# Designing a minibinder for an ArsR/SmtB family transcription factor

The target is a metalloregulator ArsR/SmtB family transcription factor from Gammaproteobacteria.

Target sequence: MADDIPLFSQAQQAANLLKTLSHPQRLLILCMLIDRPGTEAGELSQKSGLSPSATSQHLARMKSEGLIESTREARYVRYQIKDHAVHAIIATLKQLYCPGE

Starting minibinder sequence: MKLSENEKEFLEFMEKYGEKKEELEKLLEEVPGDKDKVKKVLRRFEELVEDNEYYLKNSNFDEDDKEEFKEAMKLDLEFFKEKVKKILKQ

Backbone model:
Amino acid sequence: MADDIPLFSQAQQAANLLKTLSHPQRLLILCMLIDRPGTEAGELSQKSGLSPSATSQHLARMKSEGLIESTREARYVRYQIKDHAVHAIIATLKQLYCPGE
Amino acid sequence: MKLSENEKEFLEFMEKYGEKKEELEKLLEEVPGDKDKVKKVLRRFEELVEDNEYYLKNSNFDEDDKEEFKEAMKLDLEFFKEKVKKILKQ
């Protein structure tokens, strides 16, 4: 029944995205990827204050859910935002909460 | 998008490693005045990383994921060793 209502399906999709994003550590990582697409996990770990393995865990979860993607450049794995909706949401949140005044 | 069984297994593997790492970090905070126990905790962390690197090597996980997490575990150990060195110099 609910699946036949286009607006409900879209609302469900949006709600799922927001649920995935509702982690401070993931938001922080995504903000950094807005600033510098193609950042390595090591730099993300260093700047976020997360351990290397905790950083990798968040990156892998977001990658498996299609929010970010990785590219290999020689011996480095670099990350960038893949999902356009994620990019728009995080850019907006960054503007509102991280004014850099 | 649905996670493949392989992706679920990799995420689970990383979570289990993280839990064991946190246990050892907590133990280090609890025994800083006992140098023999501190060295034992370090040896356990070294074994944790070595065992999990072996598991990754023999797994069917994505090669980029394996390489990235192997490096992450190596760095975790390097940071832990620096903490231990500071404790043992006291």
């Amino acid at each position: 029944m609910a699946d036949d209502i286009p607006l409900f399906s879209q609302a469900q999709q949006a709600a799922n995205l927001l649920k995935t994003l509702s982690h401070p550590q993931r938001l922080l990582i995504l903000c950094m990827l807005i600033d510098r697409p193609g950042t390595e996990a090591g730099e993300l770990s260093q700047k976020s204050g997360l351990s290397p393995s905790a950083t990798s865990q968040h990156l892998a979860r977001m990658k498996s859910e299609g929010l970010i993607e990785s590219t290999r450049e020689a011996r480095y794995v670099r990350y960038q935002i893949k999902d356009h909706a994620v990019h728009a949401i995080i850019a907006t949140l960054k503007q509102l909460y991280c004014p850099g005044e | 998008m649905k996670l493949s069984e392989n992706e679920k297994e990799f995420l689970e593997f990383m979570e289990k490693y993280g839990e064991k790492k946190e246990e050892l970090e907590k133990l280090l905070e609890e025994v800083p005045g006992d140098k023999d126990k501190v060295k034992k905790v370090l040896r356990r962390f070294e074994e944790l990383v070595e065992d999990n690197e072996y598991y990754l090597k023999n797994s069917n996980f994505d090669e980029d994921d394996k390489e990235e997490f192997k490096e992450a575990m190596k760095l975790d150990l390097e940071f832990f060793k620096e903490k231990v060195k500071k404790i043992l110099k006291q």

Every structure and binding outcome described here is a computational prediction, and nothing has been measured in the laboratory.

## Helices 1 and 3 and the surface around target Pro52

Step 1 makes two substitutions in the starting binder: Glu15 to Tyr and Ala72 to Leu. Glu15, in helix 1, only grazes target Gln57, while Ala72, in helix 3, rests against target Pro52. Predicted affinity is far lower, and the variant has no reliable bound pose. Either larger side chain could be responsible. The starting design remains the parent, meaning the best design so far, on which each step is built and against which it is judged.

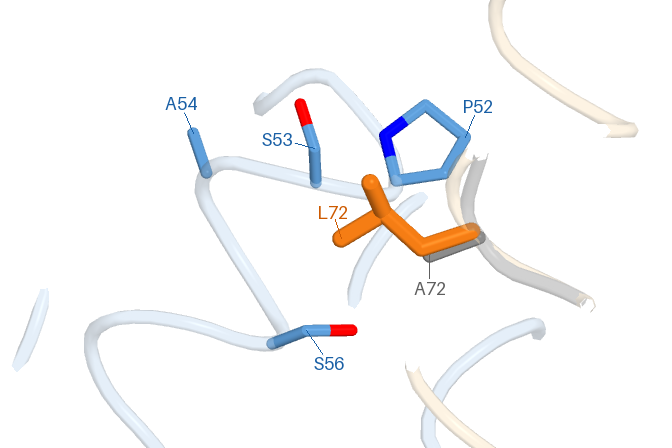
Ala72 to Leu laid onto the parent's pose near target Pro52, Ser53 and Ser56, with the old side chain gray, the new one orange and target residues blue. In every panel, a dashed line is a polar contact in that particular model; some don't hold up in repeat predictions, and the text doesn't count them.

Step 2 changes Phe69 to Leu, replacing a helix 3 ring that lies against target Ser53 and Ser56. The variant is expected to be a weaker binder. Leu69 makes no lasting contact with the target, probably because it lacks the ring's reach. Binder Met14 now meets target Ser56 and binder Lys21 hydrogen bonds to target Ser53, but these gains apparently do not compensate.

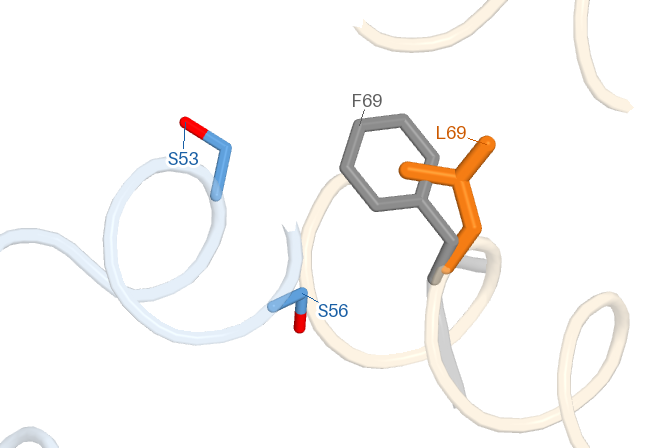
Phe69 to Leu, with target Ser53 and Ser56.

Step 3 substitutes Lys57 to Glu in binder helix 2, where the lysine has no persistent target contact. Predicted affinity is essentially unchanged, so the parent stays. The glutamate is also out of contact. Elsewhere, binder Glu67 gains a salt bridge to target Arg72, while binder Phe10 and Asp76 lose their packing against target Ala60 and Pro52, respectively.

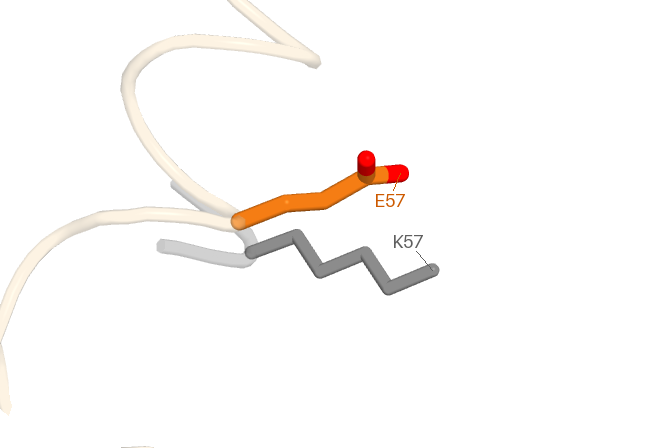
Lys57 to Glu, with no target residue near enough to draw.

In step 4, Phe13 to Tyr adds a hydroxyl to a helix 1 ring that does not engage the target. The variant is expected to bind about as well as the parent and is not adopted. Tyr13 finds no partner on the target, and a new contact between binder Met14 and target Ser56 brings no evident benefit.

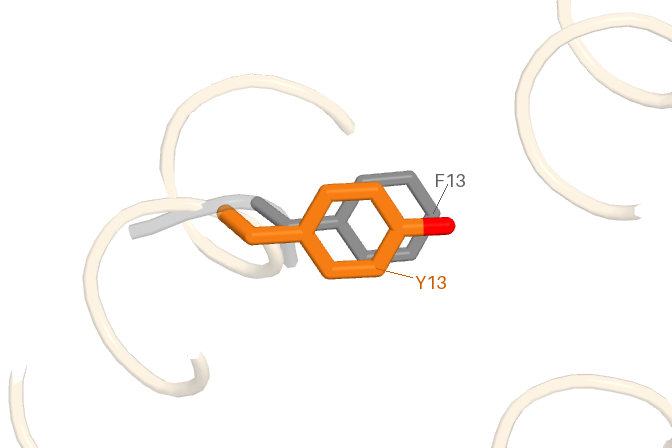
Phe13 to Tyr, with no target residue within drawing range.

Step 5 combines Lys8 to Glu with Ala72 to Gly. Lys8 makes no regular contact with the target, whereas the methyl group of Ala72 meets target Pro52. Predicted affinity is lower, and the binder cannot be placed with confidence. Glycine removes that methyl and tends to destabilize helices, which makes it a plausible cause, although this pair does not separate it from the charge reversal.

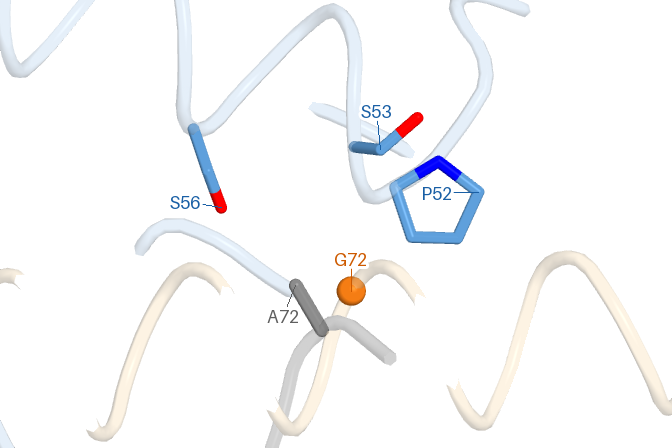
Ala72 to Gly, with target Pro52, Ser53 and Ser56.

Step 6, Glu12 to Asp, shortens a helix 1 side chain that is clear of the target. Predicted affinity holds level, and the parent is retained. Asp12 keeps the charge and likewise stays clear, so the interface probably registers little difference.

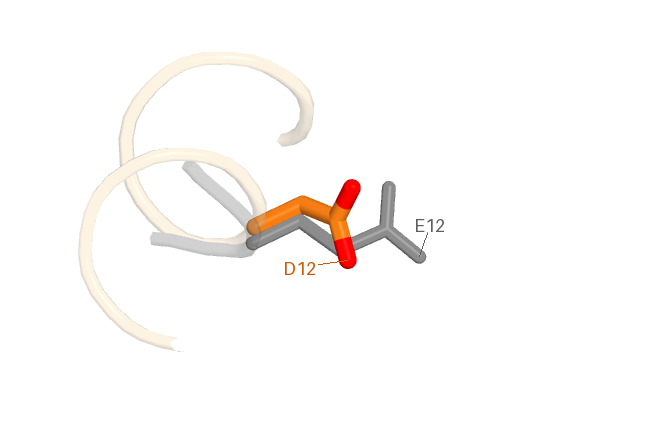
Glu12 to Asp, with no target residue close enough to show.

Step 7 makes Ala72 to Leu alone, at the contact with target Pro52. This variant is expected to be a much weaker binder, and no dependable pose emerges. The leucine is therefore sufficient to produce a loss like that in step 1. The likely reason is crowding: where a helix lies close enough for alanine to touch a proline ring, a branched side chain has little room.

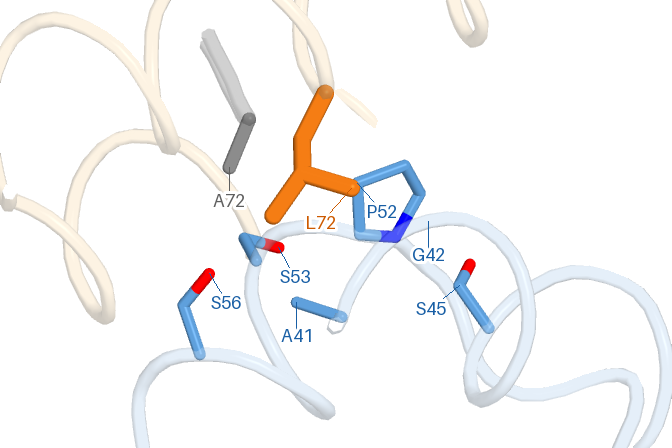
Ala72 to Leu, with target Ala41, Gly42, Ser45, Pro52, Ser53 and Ser56.

Step 8 changes Asp76 to Gln, one helical turn further along. The binder's aspartate lies against target Pro52 and hydrogen bonds to both the backbone and the side chain of target Ser53. Predicted affinity is much lower, with no well-defined pose. Ser53 lies near the beginning of a target helix, where exposed backbone NH groups suit a short, negatively charged acceptor. Glutamine is longer and neutral, and probably cannot reproduce this arrangement.

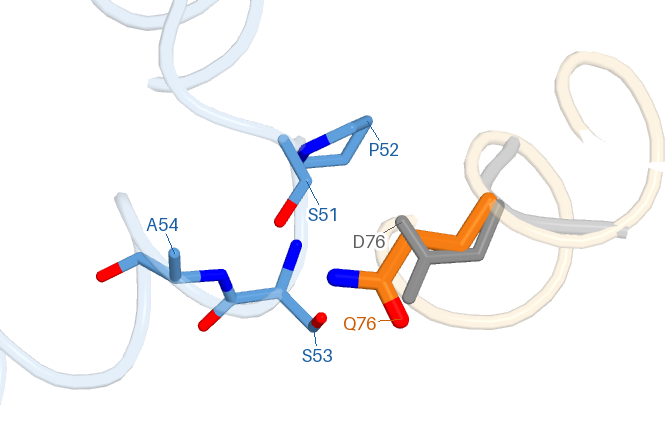
Asp76 to Gln laid onto the parent's pose, with target Ser51, Pro52, Ser53 and Ala54.

Step 9 pairs Gly18 to Ile in helix 1 with Leu75 to Lys in helix 3. Gly18 has no sustained target contact, and Leu75 leans on target Pro52. The variant is expected to be a stronger binder and becomes the parent. Ile18 reaches target Ser53 and Gln57, while Lys75 preserves the contact with Pro52, presumably through its hydrocarbon stem. Hydrogen bonds appear from binder Glu15 to target Gln57, binder Lys21 to target Ser53 and binder Asp64 to target Ser70, while the one from binder Glu68 to target Ser56 disappears. Filling the space beside the glycine is an attractive explanation, but neither substitution can be credited alone.

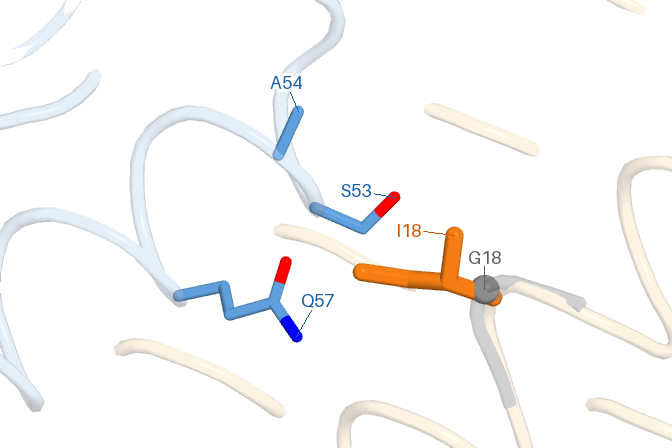
Gly18 to Ile, with target Ser53, Ala54 and Gln57.

## Helix 3, the target strands and the surrounding positions

Step 10 lengthens an acidic side chain, Asp64 to Glu. At the start of binder helix 3, Asp64 hydrogen bonds to target Ser70, forms a salt bridge with target Arg72 and touches target Val77. Predicted affinity is lower. Glu64 keeps the Ser70 and Val77 contacts but pairs with target Lys63 instead of Arg72. Binder Asp62 loses its own bridge to Lys63, and binder Leu11 and Glu68 lose contact with target Ala60 and Ala41, respectively. The extra methylene seems to misplace the charge within a shared network.

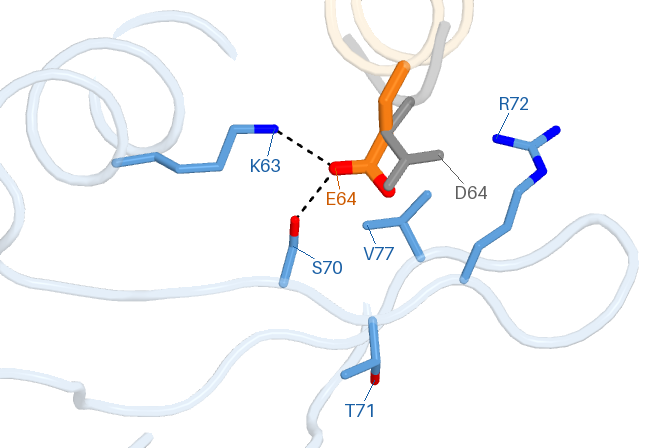
Asp64 to Glu, with target Lys63, Ser70, Thr71, Arg72 and Val77.

In step 11, Glu68 to Leu replaces the helix 3 residue that sits against target Ala41. A weaker binder is expected. Leu68 merely brushes target Ser56 and Tyr79. Binder Phe10 also leaves target Ala60, and the hydrogen bonds from binder Glu15 and Lys21 are lost. A branched, nonpolar side chain probably fits this partly polar surface less well than a flexible glutamate.

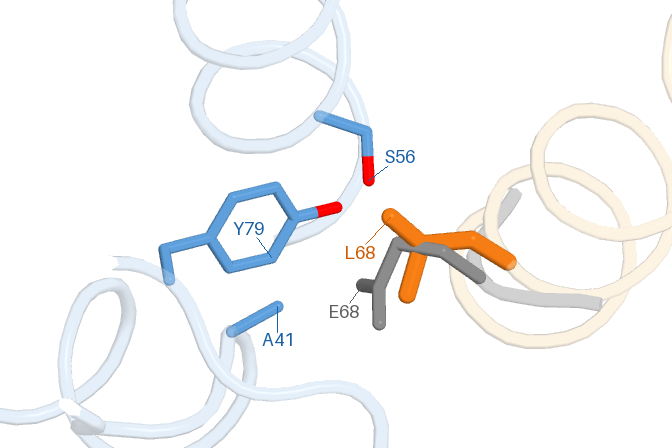
Glu68 to Leu, with target Ala41, Ser56 and Tyr79.

Step 12 makes Ala72 to Gly on its own, removing the methyl that touches target Pro52. Predicted affinity drops sharply. Gly72 only skims target Pro52 and Ser53. Binder Glu68 gains contact with target Val77, but binder Leu11 leaves target Ala60, and the hydrogen bonds from binder Lys21 to target Ser53 and binder Asp64 to target Ser70 vanish. Such scattered changes suggest that the alanine helps seat the whole binder.

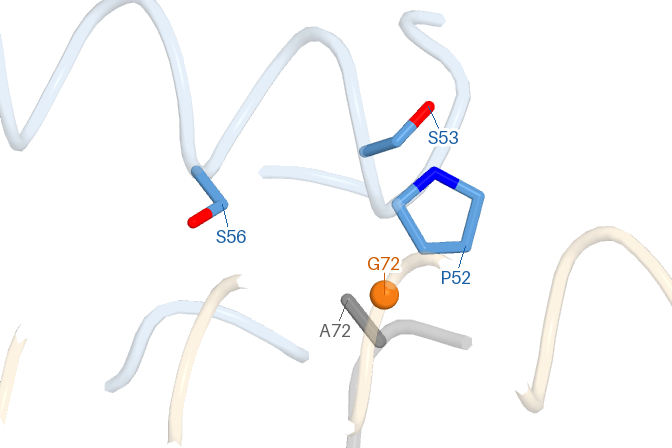
Ala72 to Gly, with target Pro52, Ser53 and Ser56.

Step 13 reverses a charge in binder helix 2, Arg43 to Glu, at a position out of contact with the target. Predicted affinity is about the same, and the substitution is not carried forward. Glu43 is no more engaged than the arginine, which probably accounts for the tolerance.

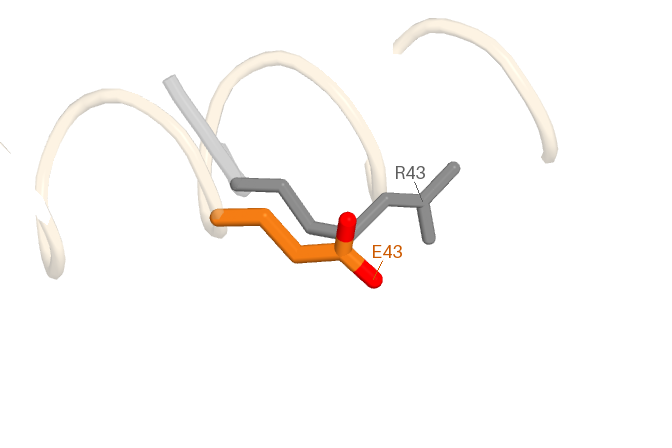
Arg43 to Glu, with no target residue near enough to draw.

Step 14 changes Glu63 to His in binder helix 3, where the glutamate has only a glancing contact with target Arg72. The variant is expected to bind comparably, leaving the parent in place. His63 is just as marginal, suggesting that this position contributes little. Contacts between binder Leu11 and target Ala60 and between binder Asp64 and target Ser70 lapse without an apparent cost.

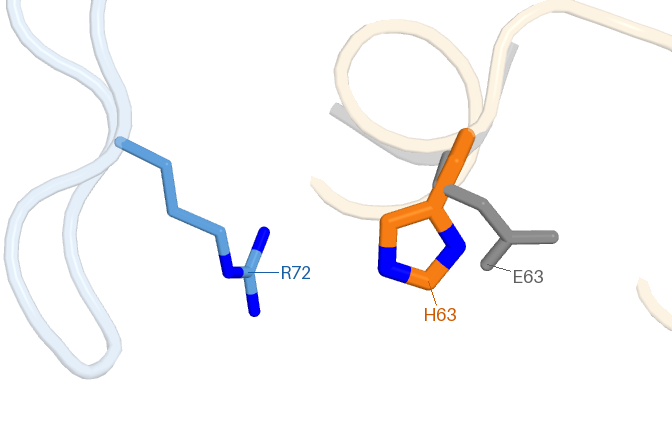
Glu63 to His, with target Arg72.

Step 15, Ala72 to Asn, puts a polar amide in place of the methyl against target Pro52. The result is expected to be a far weaker binder, and its position on the target is uncertain. Asparagine is larger than alanine, less favorable in a helix and costly to bury without hydrogen bond partners. Together with leucine and glycine, it points to a site that needs a small but real side chain.

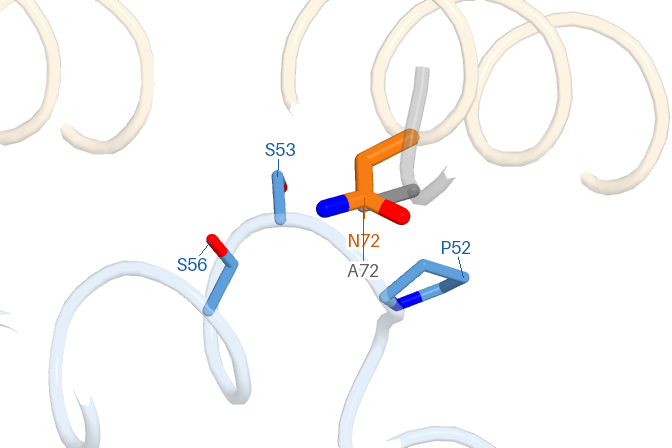
Ala72 to Asn, with target Pro52, Ser53 and Ser56.

## The target helix around Ser53 and its neighboring contacts

Step 16 substitutes Tyr17 to Lys in binder helix 1, removing a ring that lies against target Ser53. Predicted affinity is higher, and this variant becomes the parent. Lys17 has no stable target contact. Binder Met14 gains contact with target Ser56, while binder Phe69 loses its contacts with target Ser53 and Ser56, and binder Glu15 its hydrogen bond to target Gln57. The contacts do not readily explain the gain, though removing the ring may let helix 1 settle differently. Phe69 apparently need not touch the target in this background.

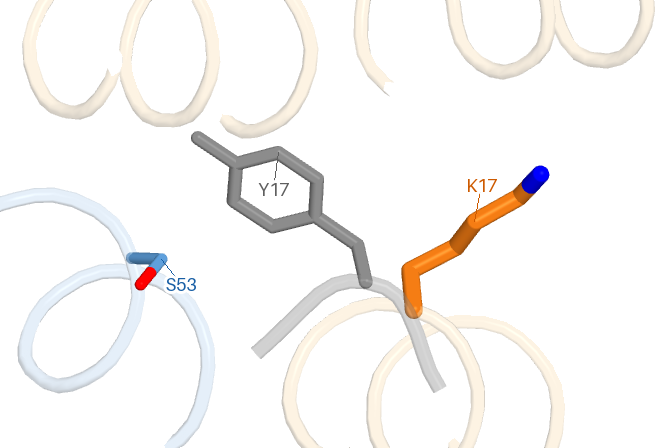
Tyr17 to Lys, with target Ser53.

Step 17 applies Ala72 to Gly to this parent, again at the contact with target Pro52. Predicted affinity is far lower, and no convincing pose is found. The need for the methyl group, whether for packing or helix stability, appears to persist after the change in helix 1.

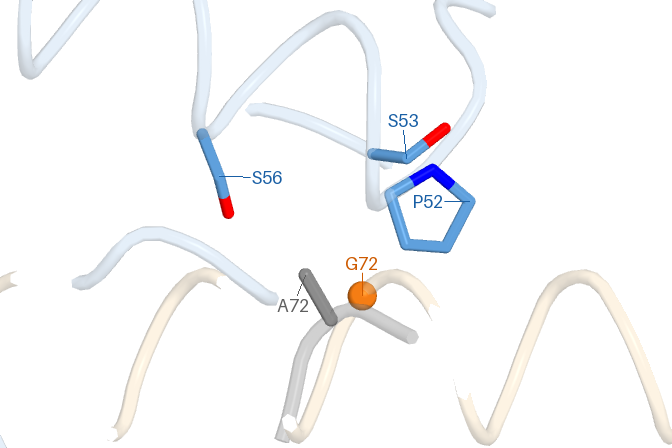
Ala72 to Gly, with target Pro52, Ser53 and Ser56.

Step 18 changes Glu47 to Lys in binder helix 2, where the glutamate does not engage the target. The variant is expected to be a stronger binder and is adopted as the parent. Lys47 makes no lasting target contact either, so the interface contacts leave the gain unexplained. An effect on the binder's own charge balance is possible.

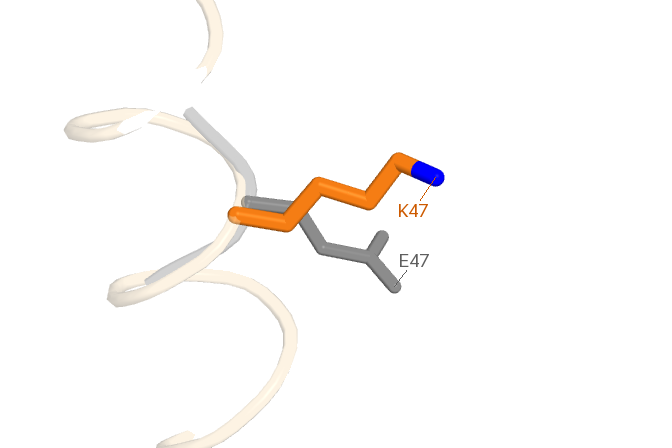
Glu47 to Lys, with no target residue close enough to show.

Step 19 combines Leu3 to Gln with Asp65 to Glu. Leu3, in the binder's N-terminal loop, touches target Ser64, and Asp65, in helix 3, forms a salt bridge with target Lys63. Predicted affinity is much lower, and the pose becomes unreliable, so the parent stands. Losing nonpolar packing, misplacing the charge or both could be responsible, since neither substitution is tested alone.

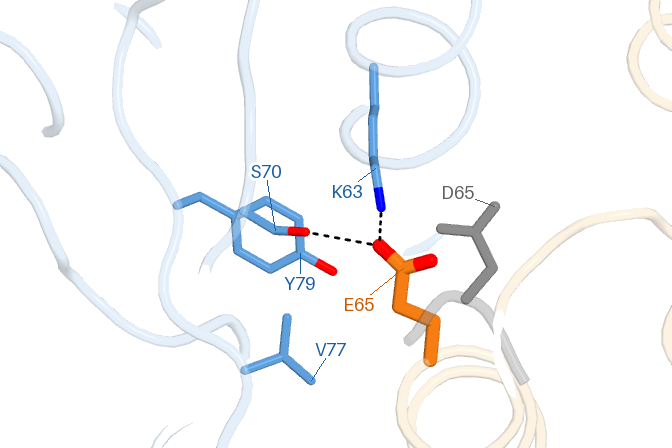
Asp65 to Glu, with target Lys63, Ser70, Val77 and Tyr79.

## What the target asks of a binder

The best design is the variant from step 18, carrying Tyr17 to Lys, Gly18 to Ile, Glu47 to Lys and Leu75 to Lys. Its predicted affinity is far higher than that of the starting design, and its interface is modelled with confidence.

Best design sequence: MKLSENEKEFLEFMEKKIEKKEELEKLLEEVPGDKDKVKKVLRRFEKLVEDNEYYLKNSNFDEDDKEEFKEAMKKDLEFFKEKVKKILKQ

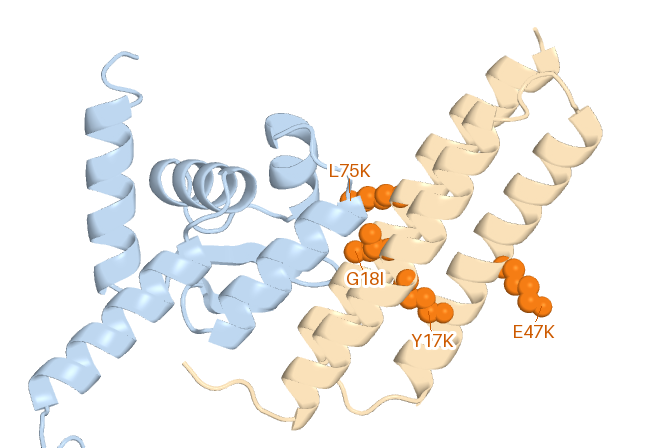
The whole final complex, with the target pale blue, the binder pale orange and the side chains that differ from the start as orange spheres.

The predictions favor a close fit of binder helix 3 over target Pro52 and Ser53. Binder position 72 is best left as alanine, and position 76 as a short, charged aspartate that accepts hydrogen bonds from Ser53. Binder Lys75 and Phe79 complete the packing around the proline.

Along helix 1, the favored design lays nonpolar side chains, Phe10, Leu11, Met14 and Ile18, on the target helix from Ser53 to Arg61. Binder Lys21 adds a hydrogen bond to target Ser53, and binder Leu3 and Glu7 meet target Ser64. Lysine is preferred to tyrosine at binder position 17, and to glutamate at position 47 for reasons that remain unclear.

The target's basic residues call for well-placed acids: binder Asp62 and Asp65 for target Lys63, and binder Asp64 and Glu67 for target Arg72. Binder Glu68 suits the surface at target Ala41 and Ser56.

The predictions argue most strongly against enlarging or removing the side chain of binder Ala72, replacing Asp76 with glutamine, or making Leu3 to Gln and Asp65 to Glu together. They also disfavor lengthening binder Asp64 and placing leucine at position 68 or, in the starting background, at position 69.